A binder for this site on a bacterial anti-sigma factor antagonist faces a mixed chemical problem. The surface is largely helical, and its nonpolar side chains lie among charged and polar ones, so covering the former risks stripping water from the latter. The binder here is a nanobody, mutated in successive rounds, each judged against the parent sequence, the best design so far. Every structure and binding effect described is predicted by computation, not measured.

Target sequence: MAFNIESEIINNAAKLTLIGELDGGTAPLFKEKIEEVAQAEISKLVLMMDQLEYMSSAGLRILVFAKQKMGSGVEIFLVGTQEMVNDTIEQTGLHHSFHLVESYDFHS

Starting nanobody: QVQLQESGGGLVQPGGSLRLSCAASGSIAHFALLGWYRQDPGKGRELVALIFSDGGTYYAGSVKGRFTISRDNAKNTVYLEMSSLKPEDTAVYYCNAVRADSGGRFESFWGQGTQVTVSS

The predicted pose of the binder on its target:
């Protein structure tokens, strides 16, 4: 499946929707989106990952980049991770650095 | 399949230094991600430092500027150089190595851990 990433600012949250496969060829697109939303004054970064089917080490590197770029004042949510992607995040121990949740309510 | 063995832990006074080593039973050149984690009793593992295949690094905020991760592919070894150690750095330190398998899934390998105790 071709990779696609869409972004939207909702109040103080940046919503990024990741679709398809995140690998070395597509990771730069993800990085560019992180850099774009980091210019806004946000308190939450919400990654919609229920349509992300695969994530390589290049994708993991961009997740870590996002944590560094956003700083301690921005909470990062990984929403709806599929089993394969979730296992990758948990095996590396990165699940302790992010909020892994099944859903996110932008209206609360 | 790949075995990791940490060494270099021990008792050290505050402000002291230690160098942890993680020897792999095979080549680490093709691993996508190598890292160090630490764990207090009764708590989950905390990420300390990562080094990627392209040489990029990440450090937890609590250790940035004090710890350095490095790798020696010829010796199949990952290092964590720790300086200006504090009592809160006391933990069991684990080495972690991650690579992609032929099916596109990640394989993760963990060492047995080495104790670091910072105490006067």
């Amino acid at each position: 499946m071709a990779f696609n990433i869409e972004s939207e600012i909702i109040n103080n949250a940046a919503k990024l929707t990741l679709i398809g496969e995140l690998d070395g060829g597509t990771a730069p697109l993800f990085k560019e989106k992180i850099e774009e939303v980091a210019q806004a004054e946000i308190s939450k970064l919400v990654l919609m990952m229920d349509q992300l089917e695969y994530m390589s080490s290049a994708g993991l590197r961009i997740l870590v980049f996002a944590k560094q770029k956003m700083g301690s004042g921005v909470e990062i949510f990984l929403v709806g991770t599929q089993e394969m992607v979730n296992d990758t995040i948990e095996q590396t121990g990165l699940h302790h650095s992010f909020h892994l949740v099944e859903s996110y309510d932008f209206h609360s | 399949q790949v075995q990791l063995q940490e060494s270099g832990g021990g008792l050290v006074q505050p402000g002291g230094s230690l160098r942890l080593s993680c020897a792999a039973s095979g080549s680490i050149a093709h691993f996508a991600l190598l890292g160090w984690y630490r764990q207090d009793p009764g708590k989950g593992r905390e990420l300390v430092a990562l080094i990627f295949s392209d040489g990029g690094t990440y450090y937890a905020g609590s250790v940035k500027g004090r710890f350095t991760i490095s790798r020696d592919n010829a010796k199949n070894t990952v290092y964590l150089e720790m300086s200006s150690l504090k009592p809160e750095d006391t933990a069991v330190y684990y080495c972690n190595a991650v690579r992609a398998d032929s099916g596109g899934r990640f394989e993760s390998f963990w060492g047995q851990g080495t104790q670091v105790t910072v105490s006067s």

Numbering is sequential along each chain, and all mutations are in the nanobody.

The first round makes F52Q in CDR2, where Phe52 rests against target Arg61 and Val64. The variant ranks worse. It yields no reliable pose, perhaps because a polar amide is a poor substitute for a ring on this helical face.

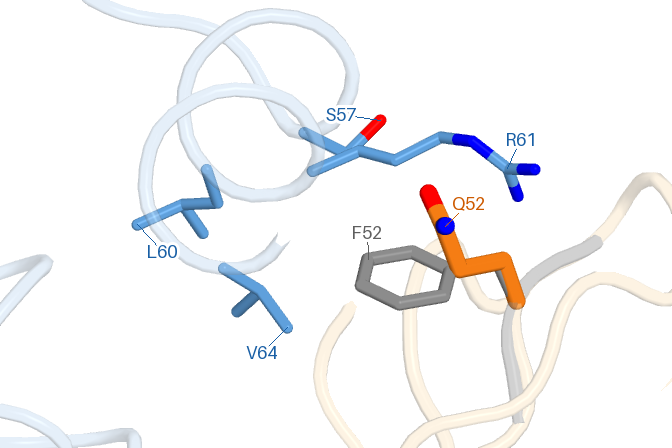
F52Q laid onto the parent pose beside target Ser57, Leu60, Arg61 and Val64, with the old side chain gray, the new one orange and target residues blue, as in all close-ups. Only one of the repeated predictions is pictured each time, with dashes for its possible hydrogen bonds; the text follows the consensus of the predictions, so the two can differ.

Round two introduces G104K at a CDR3 glycine that only grazes target Tyr54 and Met84. The predicted effect is strongly positive, and the mutation is carried forward. Lys104 forms a salt bridge with target Glu21 and lies against Tyr54, plausibly exploiting both its charge and its long aliphatic stem. Elsewhere, binder Leu47 gains target Gly93 and Leu94, and binder Leu50 also reaches Leu94, although some contacts lapse, including binder Arg105's salt bridge to Asp87.

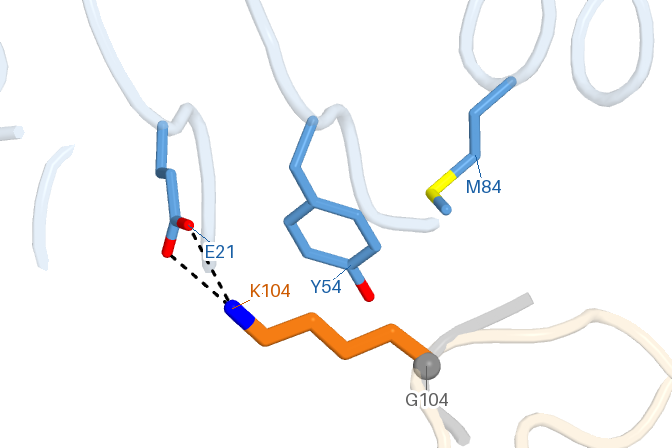
G104K with target Glu21, Tyr54 and Met84.

Next comes G56T, in CDR2, where the glycine scarcely meets target Arg61. The calculation disfavors it. Threonine does pack against Arg61, but nearby binder Tyr58 loses target Leu94 and its hydrogen bond to Ser97, suggesting that the branched residue disturbs the loop.

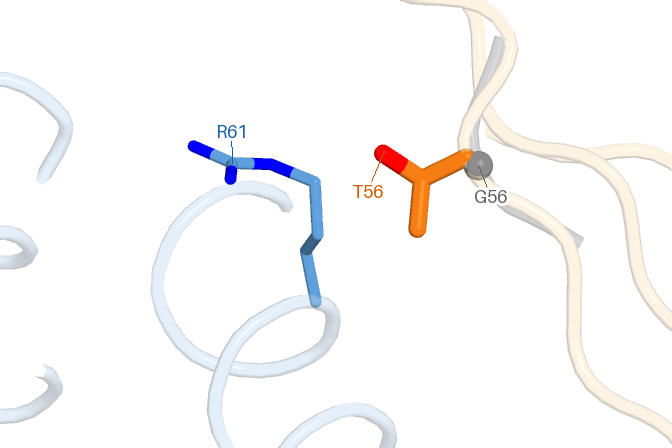
G56T with target Arg61.

In round four, F52L replaces a ring that now covers target Leu60, Arg61 and Val64. This variant is far inferior by the score. Leucine retains only Arg61 and the pose shifts, so hydrophobicity without the ring's breadth appears insufficient.

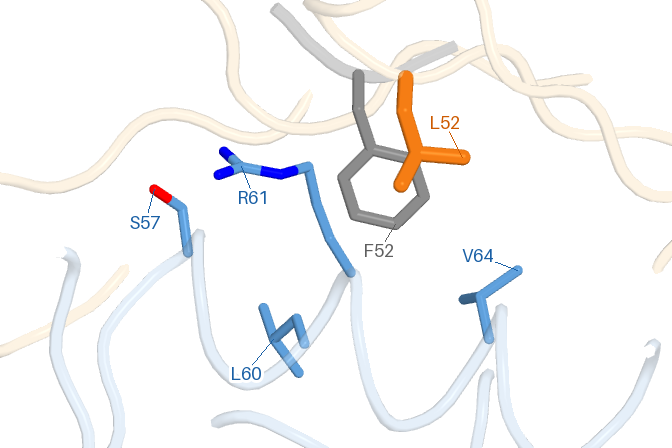
F52L with target Ser57, Leu60, Arg61 and Val64.

L50D alters the CDR2 leucine that leans on target Leu94. It ranks much worse. No dependable pose emerges, probably because a carboxylate is costly to bury against a nonpolar side chain.

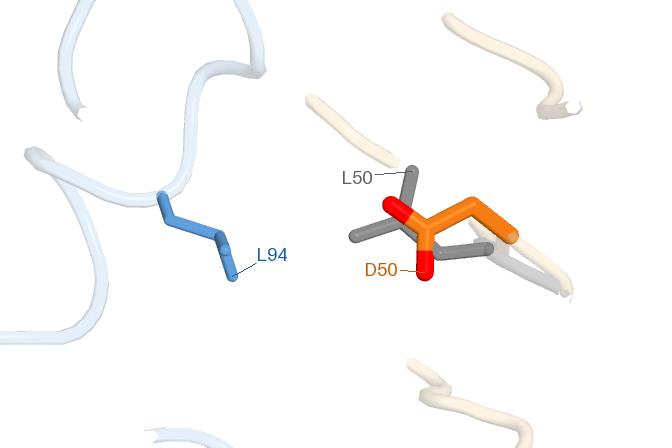
L50D laid onto the parent pose beside target Leu94.

Round six tests Y58L in CDR2, where tyrosine contacts target Val64 and Leu94 and hydrogen-bonds to Ser97. The calculation strongly disfavors the change. Leucine keeps Val64 alone, and binder Leu47 loses its contacts too. The shorter side chain, lacking a hydroxyl, seems unable to span the two target segments.

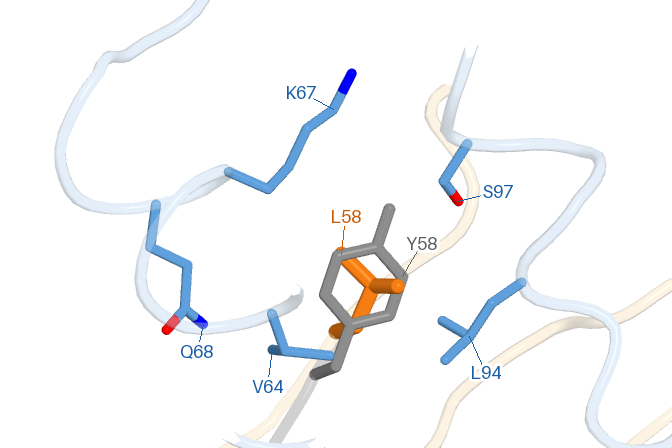
Y58L with target Val64, Lys67, Gln68, Leu94 and Ser97.

S108G removes a CDR3 side chain in marginal contact with target Gln91. The ranking is essentially unchanged, and the parent stays. Gly108 hydrogen-bonds to Gln91 through its backbone, while binder Leu47 loses its contacts and others appear. The serine side chain apparently contributes little.

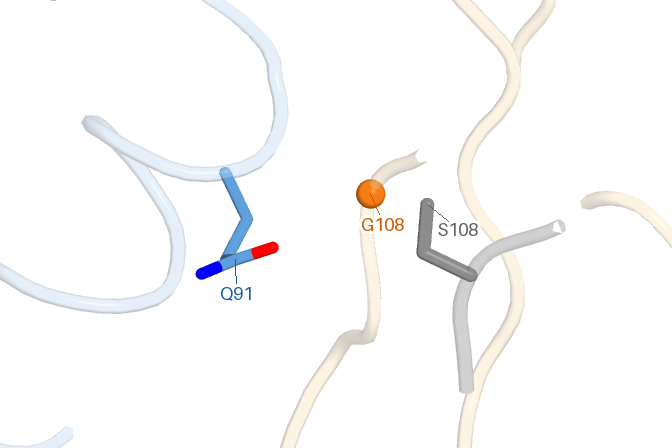
S108G with target Gln91.

Round eight makes F52R, again exchanging the ring that lies over target Leu60, Arg61 and Val64. The predicted effect is strongly negative. The complex has no convincing pose. Repulsion from Arg61 may contribute, but the glutamine and leucine results suggest that losing the ring is itself costly.

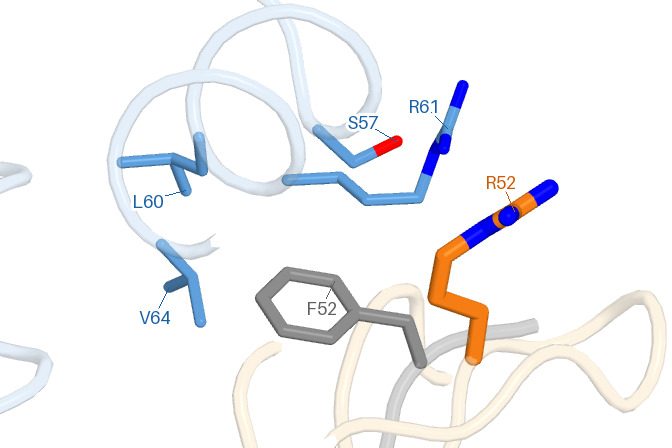
F52R laid onto the parent pose beside target Ser57, Leu60, Arg61 and Val64.

With L50M, methionine replaces the binder leucine adjoining target Leu94. By the score, the result is inferior. Met50 still reaches Leu94, and the losses elsewhere match those tolerated with S108G, so the contacts do not readily explain the decline. Leucine's compact, branched shape may simply fit better.

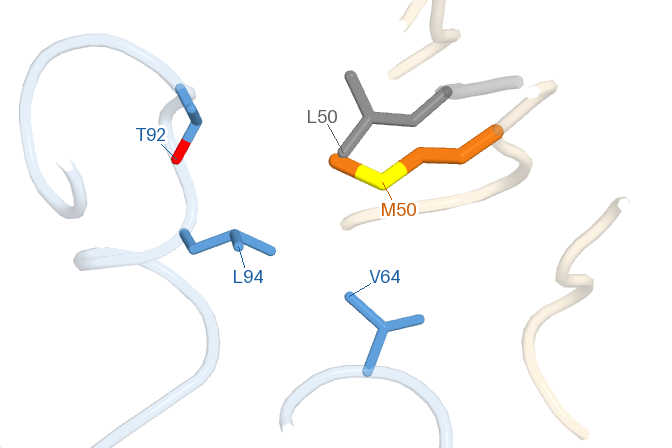
L50M with target Val64, Thr92 and Leu94.

Round ten turns to CDR1 with L33I, where leucine only brushes target Leu60 and Thr92. The variant ranks better and becomes the parent sequence. Ile33 packs against target Ser57, while binder Phe106 gives up Ser56. Moving the branch closer to the backbone may suit the space beside this helix.

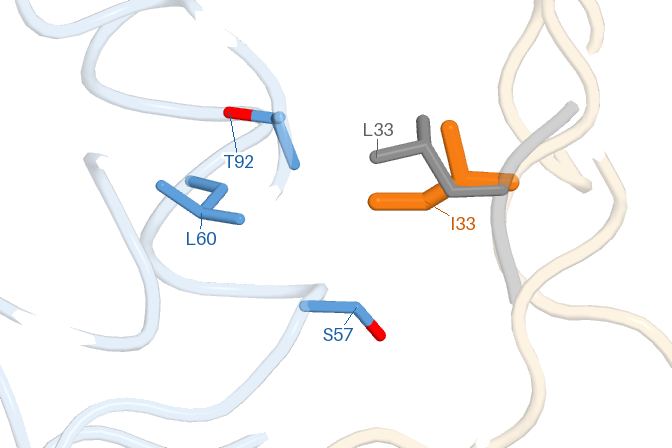
L33I with target Ser57, Leu60 and Thr92.

Y58I follows, replacing the tyrosine that links target Val64, Leu94 and Ser97. It is heavily disfavored by the calculation. Isoleucine touches Val64 and Gln68 but loses Leu94 and the Ser97 hydrogen bond. As with leucine, the likely deficit is tyrosine's reach and hydroxyl, whose separate roles remain unresolved.

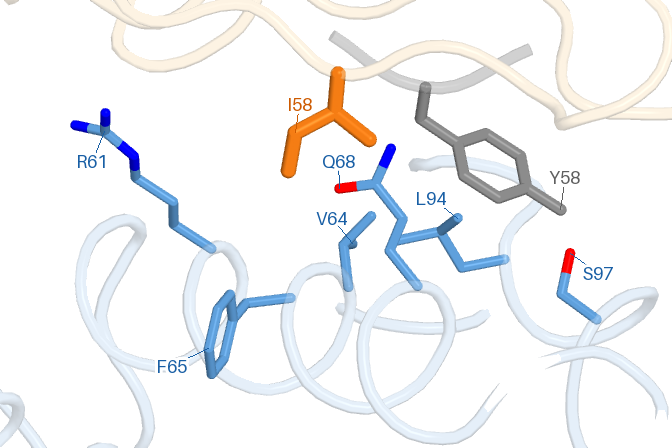
Y58I with target Arg61, Val64, Phe65, Gln68, Leu94 and Ser97.

In round twelve, D54E lengthens the CDR2 aspartate that packs and forms a salt bridge with target Arg61. The design ranks far worse. Glu54 instead hydrogen-bonds to target Ser57 and touches Ala58, and binder Tyr58 loses Leu94. Although the charge is conserved, the extra methylene seems to carry it out of register with Arg61.

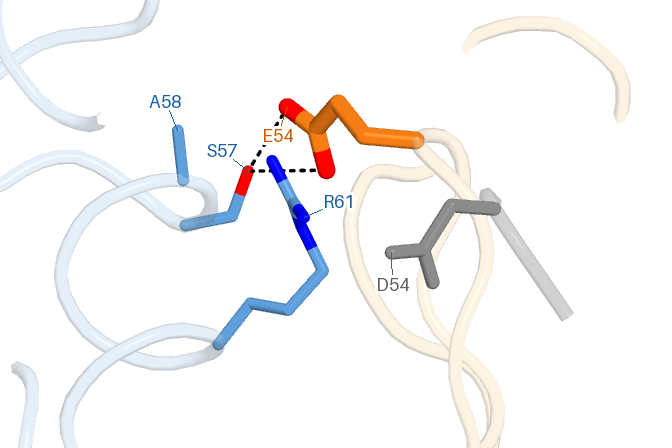
D54E with target Ser57, Ala58 and Arg61.

V98K changes a CDR3 valine that has no persistent target contact in the parent. Its predicted effect is positive, and it is retained. Lys98 hydrogen-bonds to the backbone of target Gln91 and lies along Gln91 and Thr92. Its length probably brings a donor to a carbonyl that valine could neither reach nor satisfy.

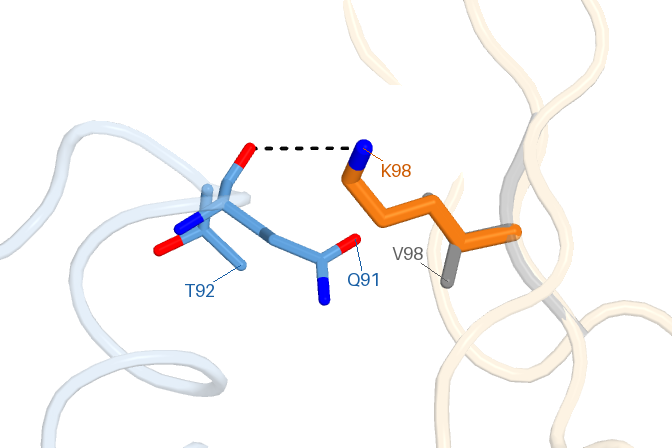
V98K with target Gln91 and Thr92.

Round fourteen makes D54W at the aspartate paired with target Arg61. The score places this variant as markedly inferior. Tryptophan still packs against Arg61 but cannot form the salt bridge. Together with D54E, this points to the ion pair as the important interaction.

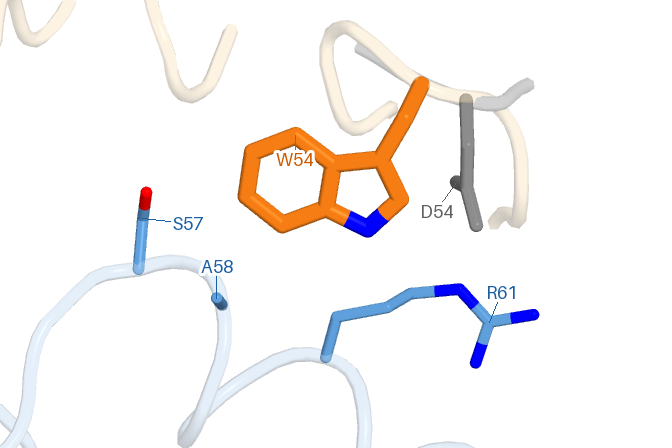
D54W with target Ser57, Ala58 and Arg61.

T57I concerns a CDR2 threonine whose backbone hydrogen-bonds to target Gln68. The calculation is largely indifferent, and threonine stays. Ile57 makes the same bond, as expected of a contact that does not use the side chain.

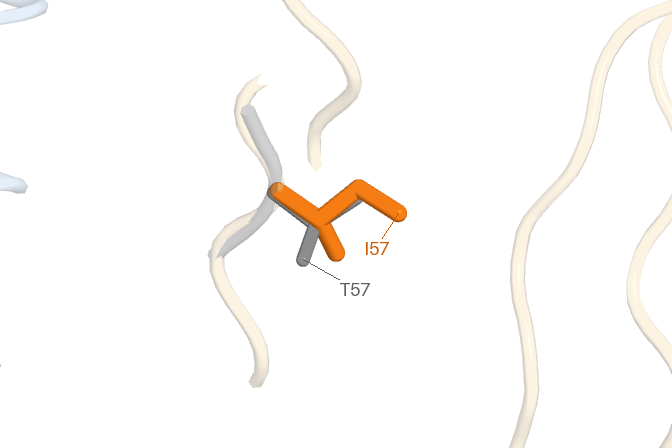
T57I, with no target residue close enough to be drawn.

In round sixteen, F106L replaces the CDR3 ring that sits against target Ser57, Leu60 and Thr88. The predicted effect is neutral, so the mutation is not adopted. Leu106 gives up that packing but gains a hydrogen bond from its backbone to target Gln91. The two may offset each other, or the ring may matter less than its contacts imply.

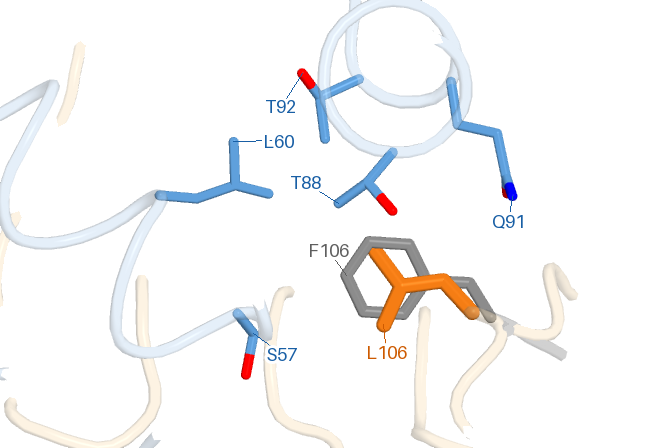
F106L with target Ser57, Leu60, Thr88, Gln91 and Thr92.

G103F adds a ring at a CDR3 glycine that just skims target Met84. The variant ranks about level with the parent, which is kept. Phe103 finds no lasting contact and presumably points away from the target.

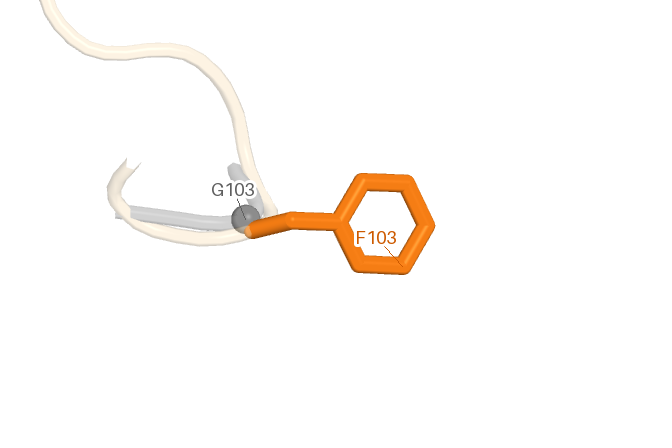
G103F, with no target residue near enough to be drawn.

The best design overall combines G104K, L33I and V98K. It ranks far better than the starting nanobody, and its interface is predicted with confidence.

Final nanobody: QVQLQESGGGLVQPGGSLRLSCAASGSIAHFAILGWYRQDPGKGRELVALIFSDGGTYYAGSVKGRFTISRDNAKNTVYLEMSSLKPEDTAVYYCNAKRADSGKRFESFWGQGTQVTVSS

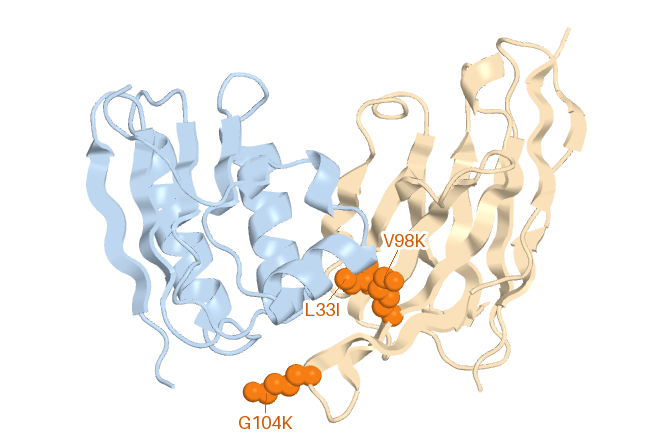
The whole final complex, with the target pale blue, the binder pale orange and side chains that differ from the start as orange spheres.

The predictions favor a binder whose CDR2 fits this target closely: an aromatic ring at position 52 over target Leu60, Arg61 and Val64, aspartate at 54 paired with Arg61, leucine at 50 against Leu94, and tyrosine at 58 spanning Val64, Leu94 and Ser97. They also favor isoleucine at 33 beside target Ser57, and long cationic side chains in CDR3, with Lys104 reaching target Glu21 and Tyr54 and Lys98 reaching the Gln91 backbone. Binder Tyr37, Leu47 and Arg105 add contacts in the final model, but their importance is untested.

Positions 57, 103, 106 and 108 tolerate the single substitution tried at each. The changes to avoid, according to the calculation, are trading the rings at 52 and 58 for aliphatic side chains, placing polar or charged groups at 52, substituting aspartate or methionine at 50, lengthening or removing the acid at 54, and replacing Gly56 with a branched residue such as threonine.